# Fitting a minibinder to a DUF3237 domain-containing protein

How does a helical binder grip a sheet that mixes aromatic rings, small side chains and charges? Nonpolar groups benefit from burial, while charged ones need partners to replace the water they lose. A DUF3237 domain-containing protein poses this problem to an 88-residue minibinder.

Target sequence: MSYEKIFEYDLEITSVIEYGASMEAVLAGRQSVPLHGAQFDVALAGSIKGRMTGTIRGIDYMRVRADGRRELDLRATIETEDGSRIAFSADGVGTPRDGEPIVDLAVKIDLTTAAAGYAWINARPAWGAGYANLATGKIHIDAYLH

Starting binder: GPRFTPEEADVLAALFIQIVRLGTPRLRREAARSAAEALLSPDPPDAFYRRAKDFLEEGGGVDREIYRVVRRAFRRARPNVPVRYAYR

Predicted structure:
């Protein structure tokens, strides 16, 4: 069995759309999650480096379930320095650390492009592990090809 | 491809277990199958079966079908290792 770290990315929250619940209050535990869950559209932008280098921008259509689970659903575009566009999705979960404004992230990453220089991304899914710092709005993920 | 370090193997094993416990039903199944595939490879990294054994002993409210996917792979990969299975 072999795995390869293929890239890492760093994102910042650029805006949030709330749907009747405050994201800050819900994630801090000051507001309970409604029985039907809470939705937050979290706009993100940043950079990616490794076997591809460039910018990444998108929206995490994050749902917080009534039991407090954070379901991640990032849809984004990677624009590589060499001029290619790669469709990016990351689905996963966030787990808050006790006593810290840190959420540990675990995601499945799917990448799609017809660009010839990146055909290797279509072969197998990628998996990402990292964290979000809720105090700074910064996110880091290391990604591995499996 | 390149082999991952013991640290990278542990990160990936922990990531699969986190998703197996907390993901959507679809994502739980995908992570469980990836973990099972890793366990059944010719020389699974120690971190995978250490974390799988801990998972199987802890249980912790996981979907029973998902638990069984990991259990079946572990039992096939390591039939002589005693495990105190949380379910049955």
């Amino acid at each position: 069995m072999s795995y390869e770290k293929i890239f890492e990315y760093d994102l910042e929250i650029t805006s949030v759309i709330e749907y009747g619940a405050s994201m800050e209050a819900v994630l801090a535990g000051r507001q309970s999650v409604p029985l039907h869950g809470a939705q937050f559209d979290v706009a993100l932008a940043g950079s990616i480096k490794g076997r591809m280098t460039g910018t990444i921008r998108g929206i995490d259509y994050m749902r917080v379930r009534a039991d407090g689970r954070r379901e991640l659903d990032l849809r984004a575009t990677i624009e590589t320095e060499d001029g290619s566009r790669i469709a990016f999705s990351a689905d996963g979960v966030g787990t808050p650390r006790d006593g810290e404004p840190i959420v540990d992230l675990a995601v499945k990453i799917d990448l799609t492009t017809a660009a010839a220089g990146y055909a290797w991304i279509n072969a197998r899914p990628a998996w990402g592990a990292g964290y979000a710092n809720l105090a700074t709005g910064k996110i880091h993920i290391d990604a591995y090809l499996h | 491809g390149p082999r991952f370090t013991p640290e990278e193997a542990d990160v990936l094993a922990a990531l699969f277990i986190q998703i197996v416990r907390l993901g959507t039903p679809r994502l739980r199944r995908e992570a469980a199958r990836s973990a099972a595939e890793a366990l059944l490879s010719p020389d699974p990294p120690d971190a995978f079966y250490r974390r799988a054994k801990d998972f199987l002993e802890e249980g912790g409210g996981v979907d029973r079908e998902i638990y069984r996917v990991v259990r079946r792979a572990f039992r096939r990969a390591r039939p002589n290792v005693p495990v105190r299975y949380a379910y049955r």

All structures and outcomes here are computational estimates, and none has been measured. Each variant makes one swap in the template, the best binder so far.

## Phe48Tyr

Problem: What does Phe48Tyr do in helix 3?

Solution: The modelled interface deteriorates sharply. Phenylalanine only grazes target Tyr3, and with tyrosine the binder cannot be placed reliably. So slight a contact does not explain the hydroxyl's cost.

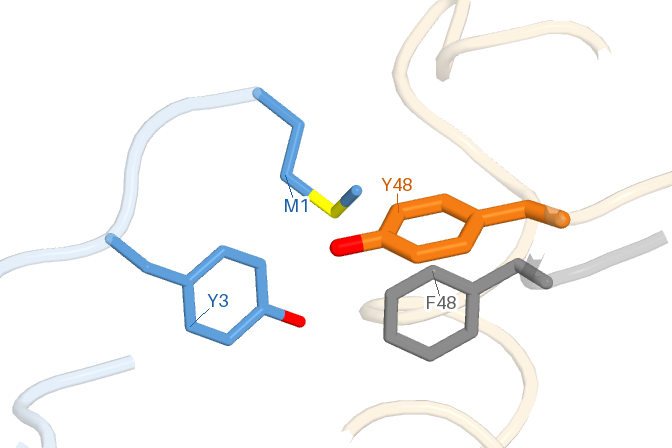
Phe48Tyr laid onto the template's pose near target Met1 and Tyr3, with the old side chain gray, the new orange and target residues blue. Each close-up shows one of several predicted models, with close polar atoms joined by dashes; only those that persist from model to model count as bonds in the text.

## Leu15Lys

Problem: How does Leu15Lys fare in helix 1?

Solution: It makes the modelled interface deteriorate severely, leaving the pose uncertain. Leucine rests against target Ala106, Trp127 and Gly128, an uncharged patch that probably cannot compensate a buried charge.

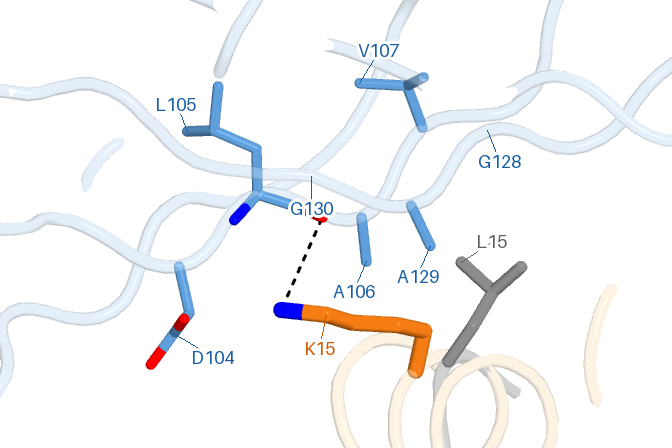
Leu15Lys beside target Ala106, Gly128 and Ala129.

## Phe16Asn

Problem: What follows from Phe16Asn, next along helix 1?

Solution: The modelled interface deteriorates greatly, and no dependable pose emerges. Phenylalanine lies against target Trp127, whose ring a small, polar amide presumably covers poorly.

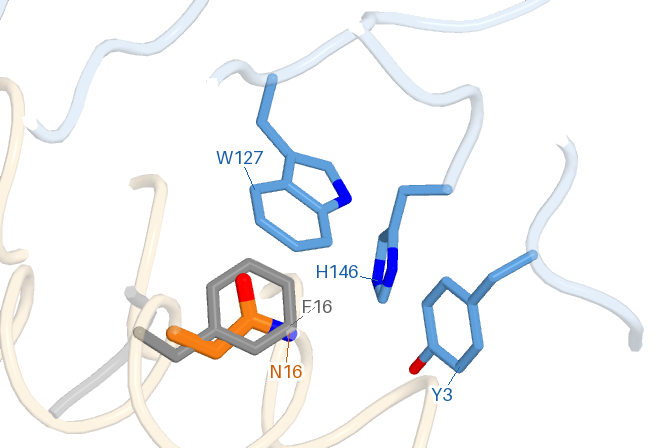
Phe16Asn with target Tyr3, Trp127 and His146.

## Pro45Trp

Problem: What about Pro45Trp, in a loop?

Solution: A steep deterioration of the modelled interface follows, with the binder's placement unresolved. Proline has no consistent target contact, so its role may be to shape the loop.

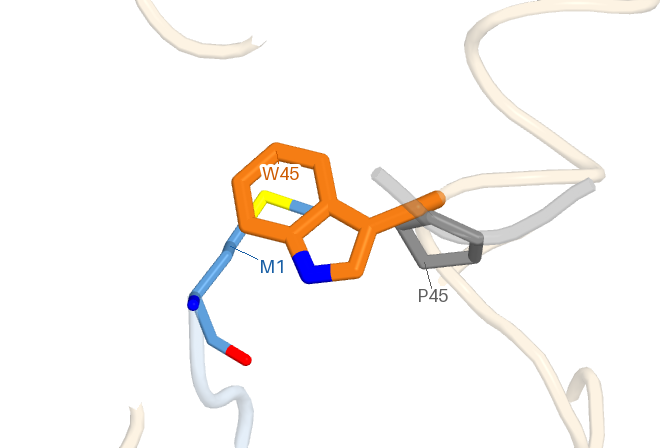
Pro45Trp laid onto the template's pose near target Met1.

## Phe4Leu

Problem: What does Phe4Leu do in the loop before helix 1?

Solution: The modelled interface improves greatly, and this variant becomes the template. Phenylalanine meets only target Tyr3, whereas leucine also reaches Glu4 and Tyr144, suggesting that a branched chain fits better than a flat ring. Elsewhere, binder Phe16 gains target Tyr3, and binder Ser34 gains target Trp127.

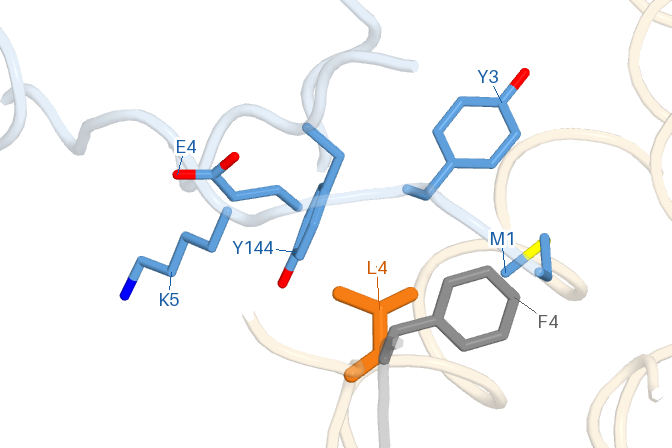
Phe4Leu among target Tyr3, Glu4 and Tyr144.

## Ala31Arg

Problem: How does Ala31Arg play out in helix 2?

Solution: The modelled interface deteriorates badly, with no trustworthy pose. Alanine's methyl sits against target Trp127, probably leaving little room for arginine, whose charge would also approach target Lys108.

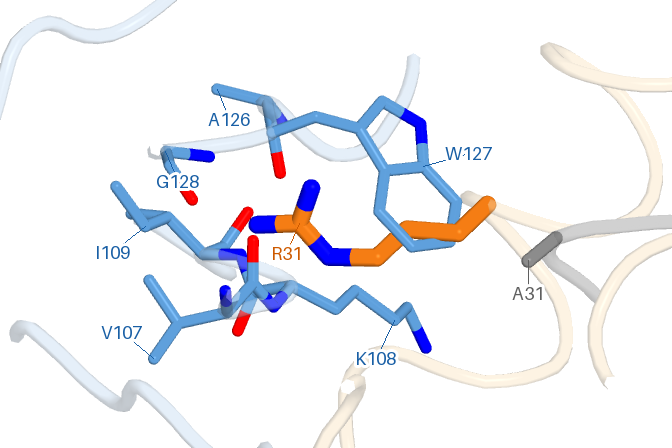
Ala31Arg laid onto the template's pose by target Lys108 and Trp127.

## Leu15Trp

Problem: Back in helix 1, what does Leu15Trp bring?

Solution: It brings a large deterioration in the modelled interface. Leucine touches target Ala106, Trp127, Gly128 and Ala129, while tryptophan keeps only the alanines. Despite gains elsewhere, binder Gln18 loses its hydrogen bond to the backbone of target Asp104. The bulky ring may prop the helix away from the sheet.

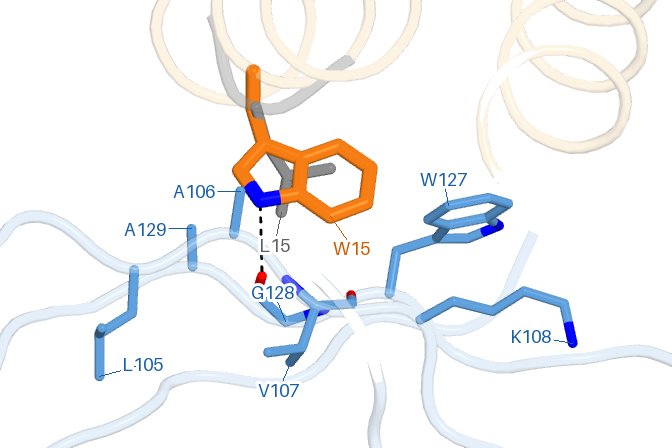
Leu15Trp facing target Ala106, Trp127, Gly128 and Ala129.

## Thr24Ser

Problem: What happens with Thr24Ser, between helices 1 and 2?

Solution: The modelled interface holds steady, so the template stays. Threonine merely brushes target Glu71, and serine has no regular partner. New contacts elsewhere, including a salt bridge from binder Glu37 to target Arg124, bring no net benefit.

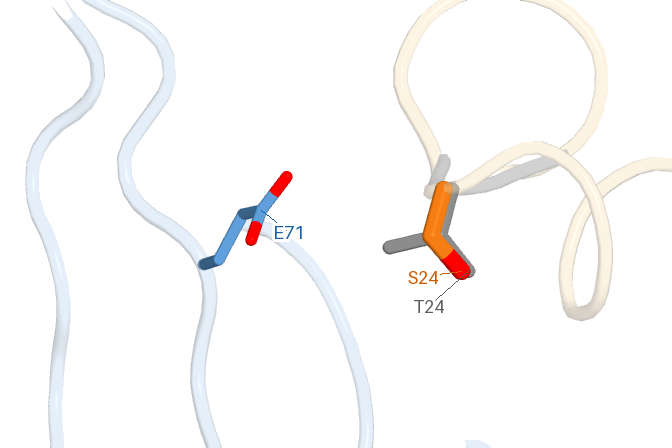
Thr24Ser near target Glu71.

## Phe16Ile

Problem: How does helix 1 respond to Phe16Ile?

Solution: The modelled interface deteriorates sharply. Phenylalanine spans target Tyr3 and Trp127, but isoleucine reaches only Trp127, and binder Gln18 loses its bond to the target backbone. Together with the asparagine result, this suggests a need for a broad ring beyond simple hydrophobicity.

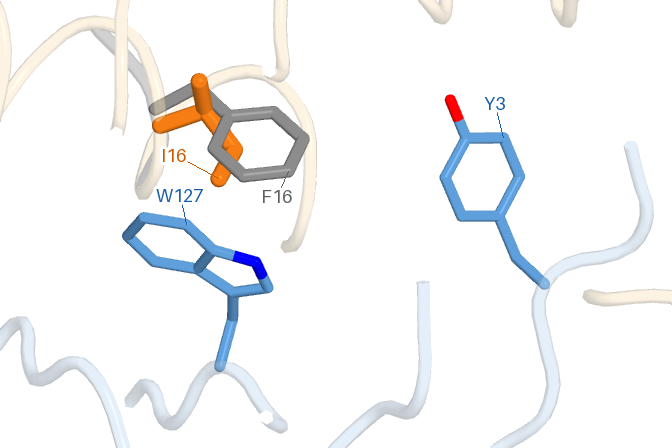
Phe16Ile with target Tyr3 and Trp127.

## Ser41Val

Problem: What does Ser41Val do in the loop after helix 2?

Solution: It leaves the modelled interface about level and is not kept. Serine skims target Met1, and valine skims both Met1 and His146, probably burying too little surface to matter.

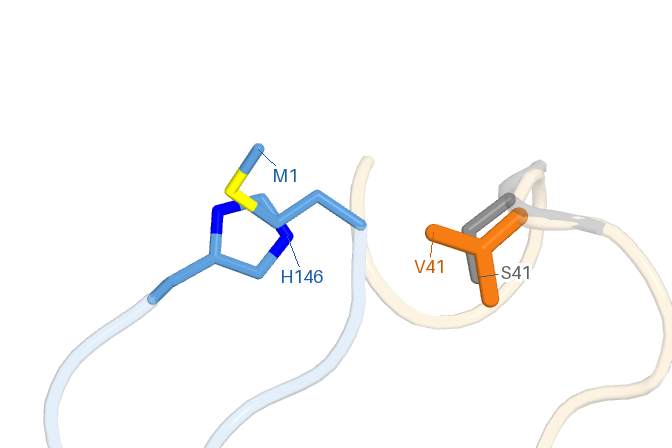
Ser41Val near target Met1 and His146.

## Leu4Ile

Problem: What comes of Leu4Ile in the opening loop?

Solution: The modelled interface is essentially unchanged, and leucine stays. Both isomers nestle against target Tyr3, Glu4 and Tyr144, so size and aliphatic character seem to matter more than where the chain branches.

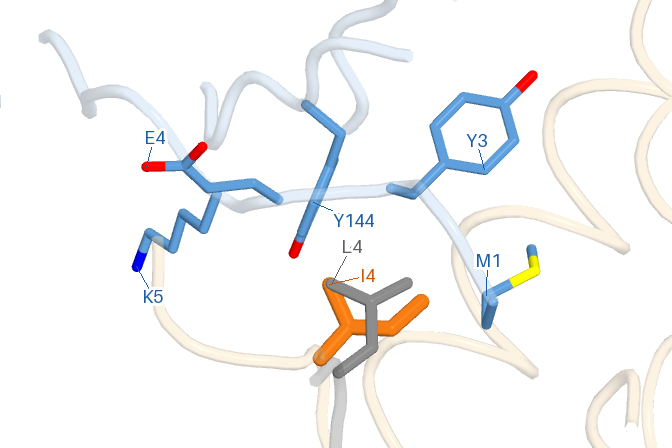
Leu4Ile among target Tyr3, Glu4 and Tyr144.

## Leu15Ala

Problem: How does Leu15Ala fare in helix 1?

Solution: The modelled interface improves, and the swap joins the template. Of leucine's target partners, Ala106, Trp127, Gly128 and Ala129, alanine retains only Ala106. However, binder Phe48 now meets target Tyr3, and binder Glu37 pairs with target Arg124. A small side chain may let the binder settle better, which also fits the lysine and tryptophan results.

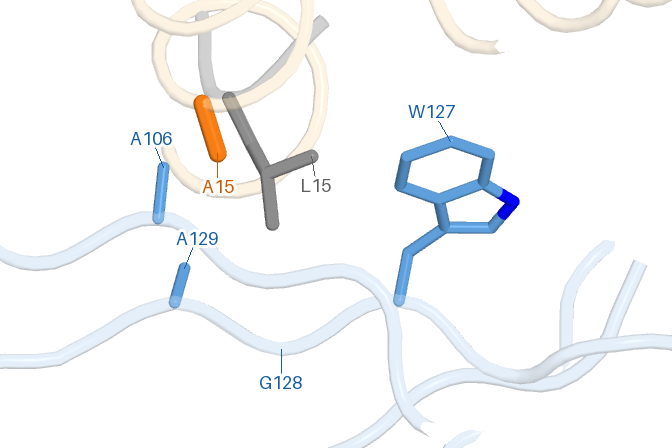
Leu15Ala opposite target Ala106, Trp127, Gly128 and Ala129.

## Gln18Lys

Problem: One helical turn along, what does Gln18Lys do?

Solution: The modelled interface deteriorates heavily, and the pose becomes unreliable. Glutamine lies on target Val93 and Ala106 while hydrogen bonding to Thr95 and the Asp104 backbone. An amide both donates and accepts hydrogen bonds; lysine only donates, and probably cannot reproduce this arrangement.

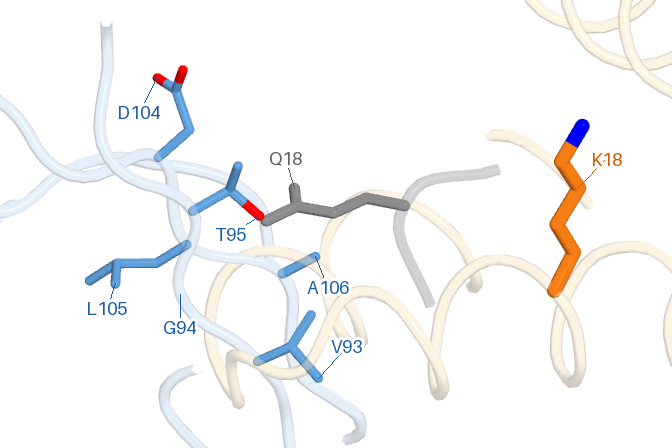
Gln18Lys laid onto the template's pose by target Val93, Thr95, Asp104 and Ala106.

## Val11Ala

Problem: What about Val11Ala, earlier in helix 1?

Solution: This swap improves the modelled interface and is carried forward. Either side chain only grazes target Ala129, but binder Ala15 now rests on that residue. Trimming one position may help a neighbor seat itself.

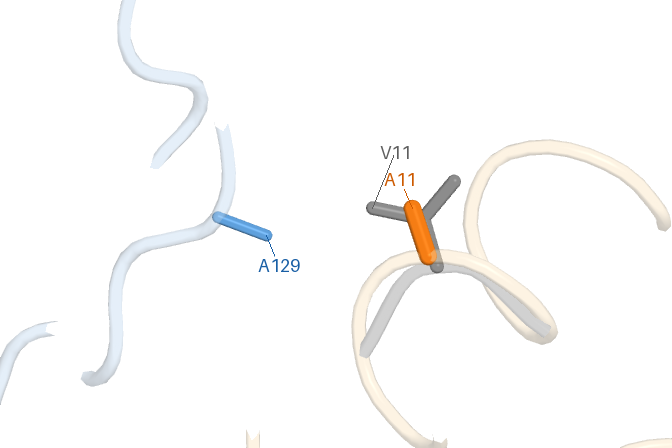
Val11Ala beside target Ala129.

## Leu12Tyr

Problem: What results from Leu12Tyr in the same helix?

Solution: The modelled interface comes out about even, so leucine remains. Leucine contacts target Tyr3 and Tyr144. Tyrosine trades Tyr3 for target Trp127, Leu145 and His146, hydrogen bonding to the last. Binder Phe16 also loses target Tyr3, so gains and losses may cancel.

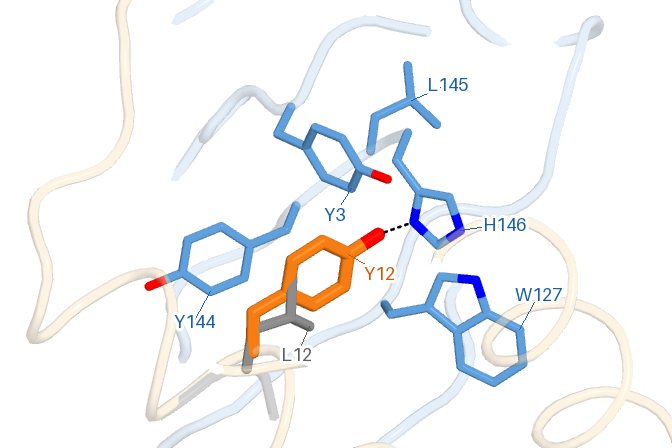
Leu12Tyr with target Tyr3, Trp127, Tyr144 and His146.

## Ser34Ile

Problem: What does Ser34Ile do in helix 2?

Solution: The modelled interface deteriorates greatly. Serine both touches and hydrogen bonds to target Trp127, while isoleucine only touches it. The binder shifts, and its Leu4 and Phe48 lose target Glu4 and Tyr3, respectively. The missing hydroxyl, the added bulk or both may be responsible.

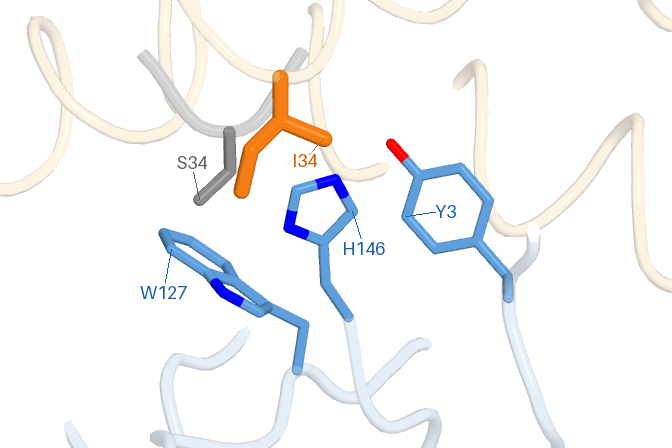
Ser34Ile near target Tyr3, Trp127 and His146.

## Leu27Glu

Problem: How does Leu27Glu fare early in helix 2?

Solution: Here the modelled interface deteriorates. Leucine lies across target Asp91 and Lys108. Glutamate gives up that packing and puts a negative charge near Asp91, which likely repels it.

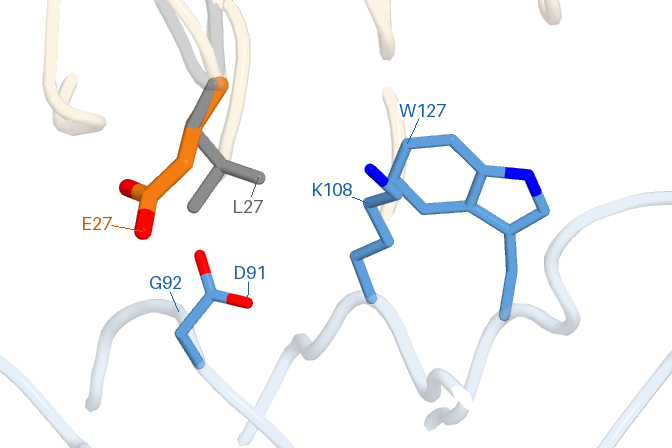
Leu27Glu beside target Asp91 and Lys108.

## Glu30Ser

Problem: What follows from Glu30Ser, also in helix 2?

Solution: The modelled interface holds its ground, and the template is unchanged. Glutamate forms a salt bridge with target Lys108, and serine offers a hydrogen bond instead. Both touch target Trp127, so the charge itself appears dispensable.

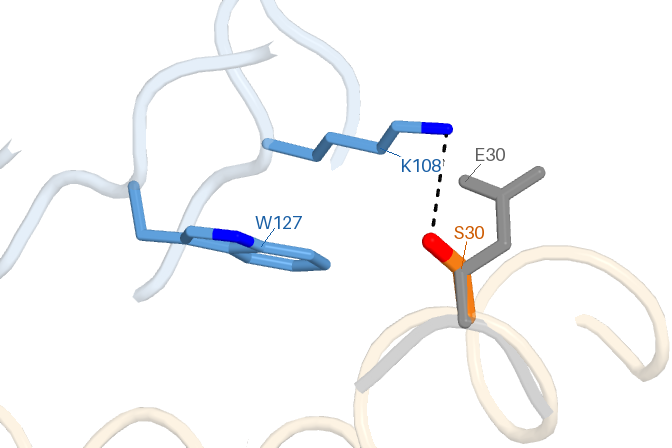
Glu30Ser with target Lys108 and Trp127.

## Ile19Trp

Problem: What does Ile19Trp do in helix 1?

Solution: The modelled interface deteriorates severely. Tryptophan keeps isoleucine's contacts with target Ala106, Val107 and Trp127, adding Asp91, Gly92, Lys108 and a hydrogen bond to the Ala106 backbone. Yet binder Ser34 loses its bond to target Trp127, and binder Leu4 loses target Glu4. Accommodating the ring may spoil the wider fit.

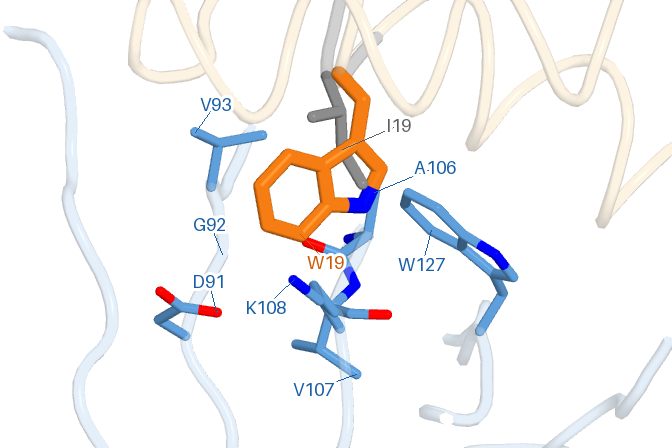
Ile19Trp among target Asp91, Ala106, Val107, Lys108 and Trp127.

## What this target wants

The best design carries Phe4Leu + Val11Ala + Leu15Ala. Its modelled interface is greatly improved over the start and is predicted with confidence.

Final binder: GPRLTPEEADALAAAFIQIVRLGTPRLRREAARSAAEALLSPDPPDAFYRRAKDFLEEGGGVDREIYRVVRRAFRRARPNVPVRYAYR

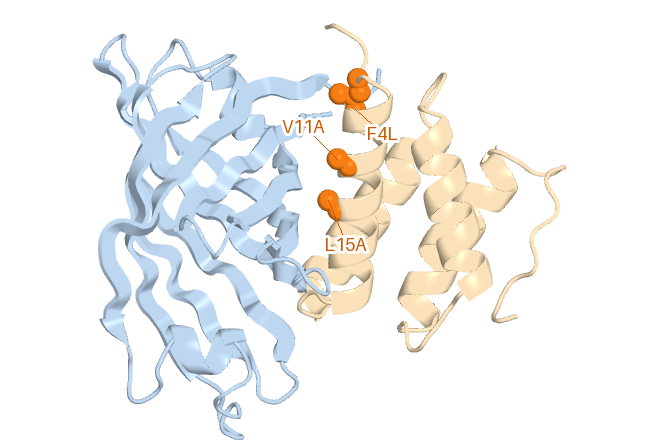
The final complex, with the target pale blue, the binder pale orange and Phe4Leu + Val11Ala + Leu15Ala as orange spheres.

The predictions favor leucine or isoleucine at binder position 4, against target Tyr3, Glu4 and Tyr144, and alanines at binder positions 11 and 15, facing the patch formed by target Ala106 and Ala129. Around target Trp127, they favor the binder's aromatic Phe16, medium-sized Ile19, small Ala31 and hydrogen-bonding Ser34. They also prefer an amide at binder position 18, for target Thr95 and Asp104, and leucine at binder position 27.

Binder positions 12, 24, 30 and 41 tolerate the swaps tried, while its Pro45 and Phe48 are best kept despite their sparse contacts. The predictions argue against new charges at binder positions 15, 18, 27 and 31, and against extra bulk at 15, 19, 31 and 34, even where a larger side chain touches more of the target.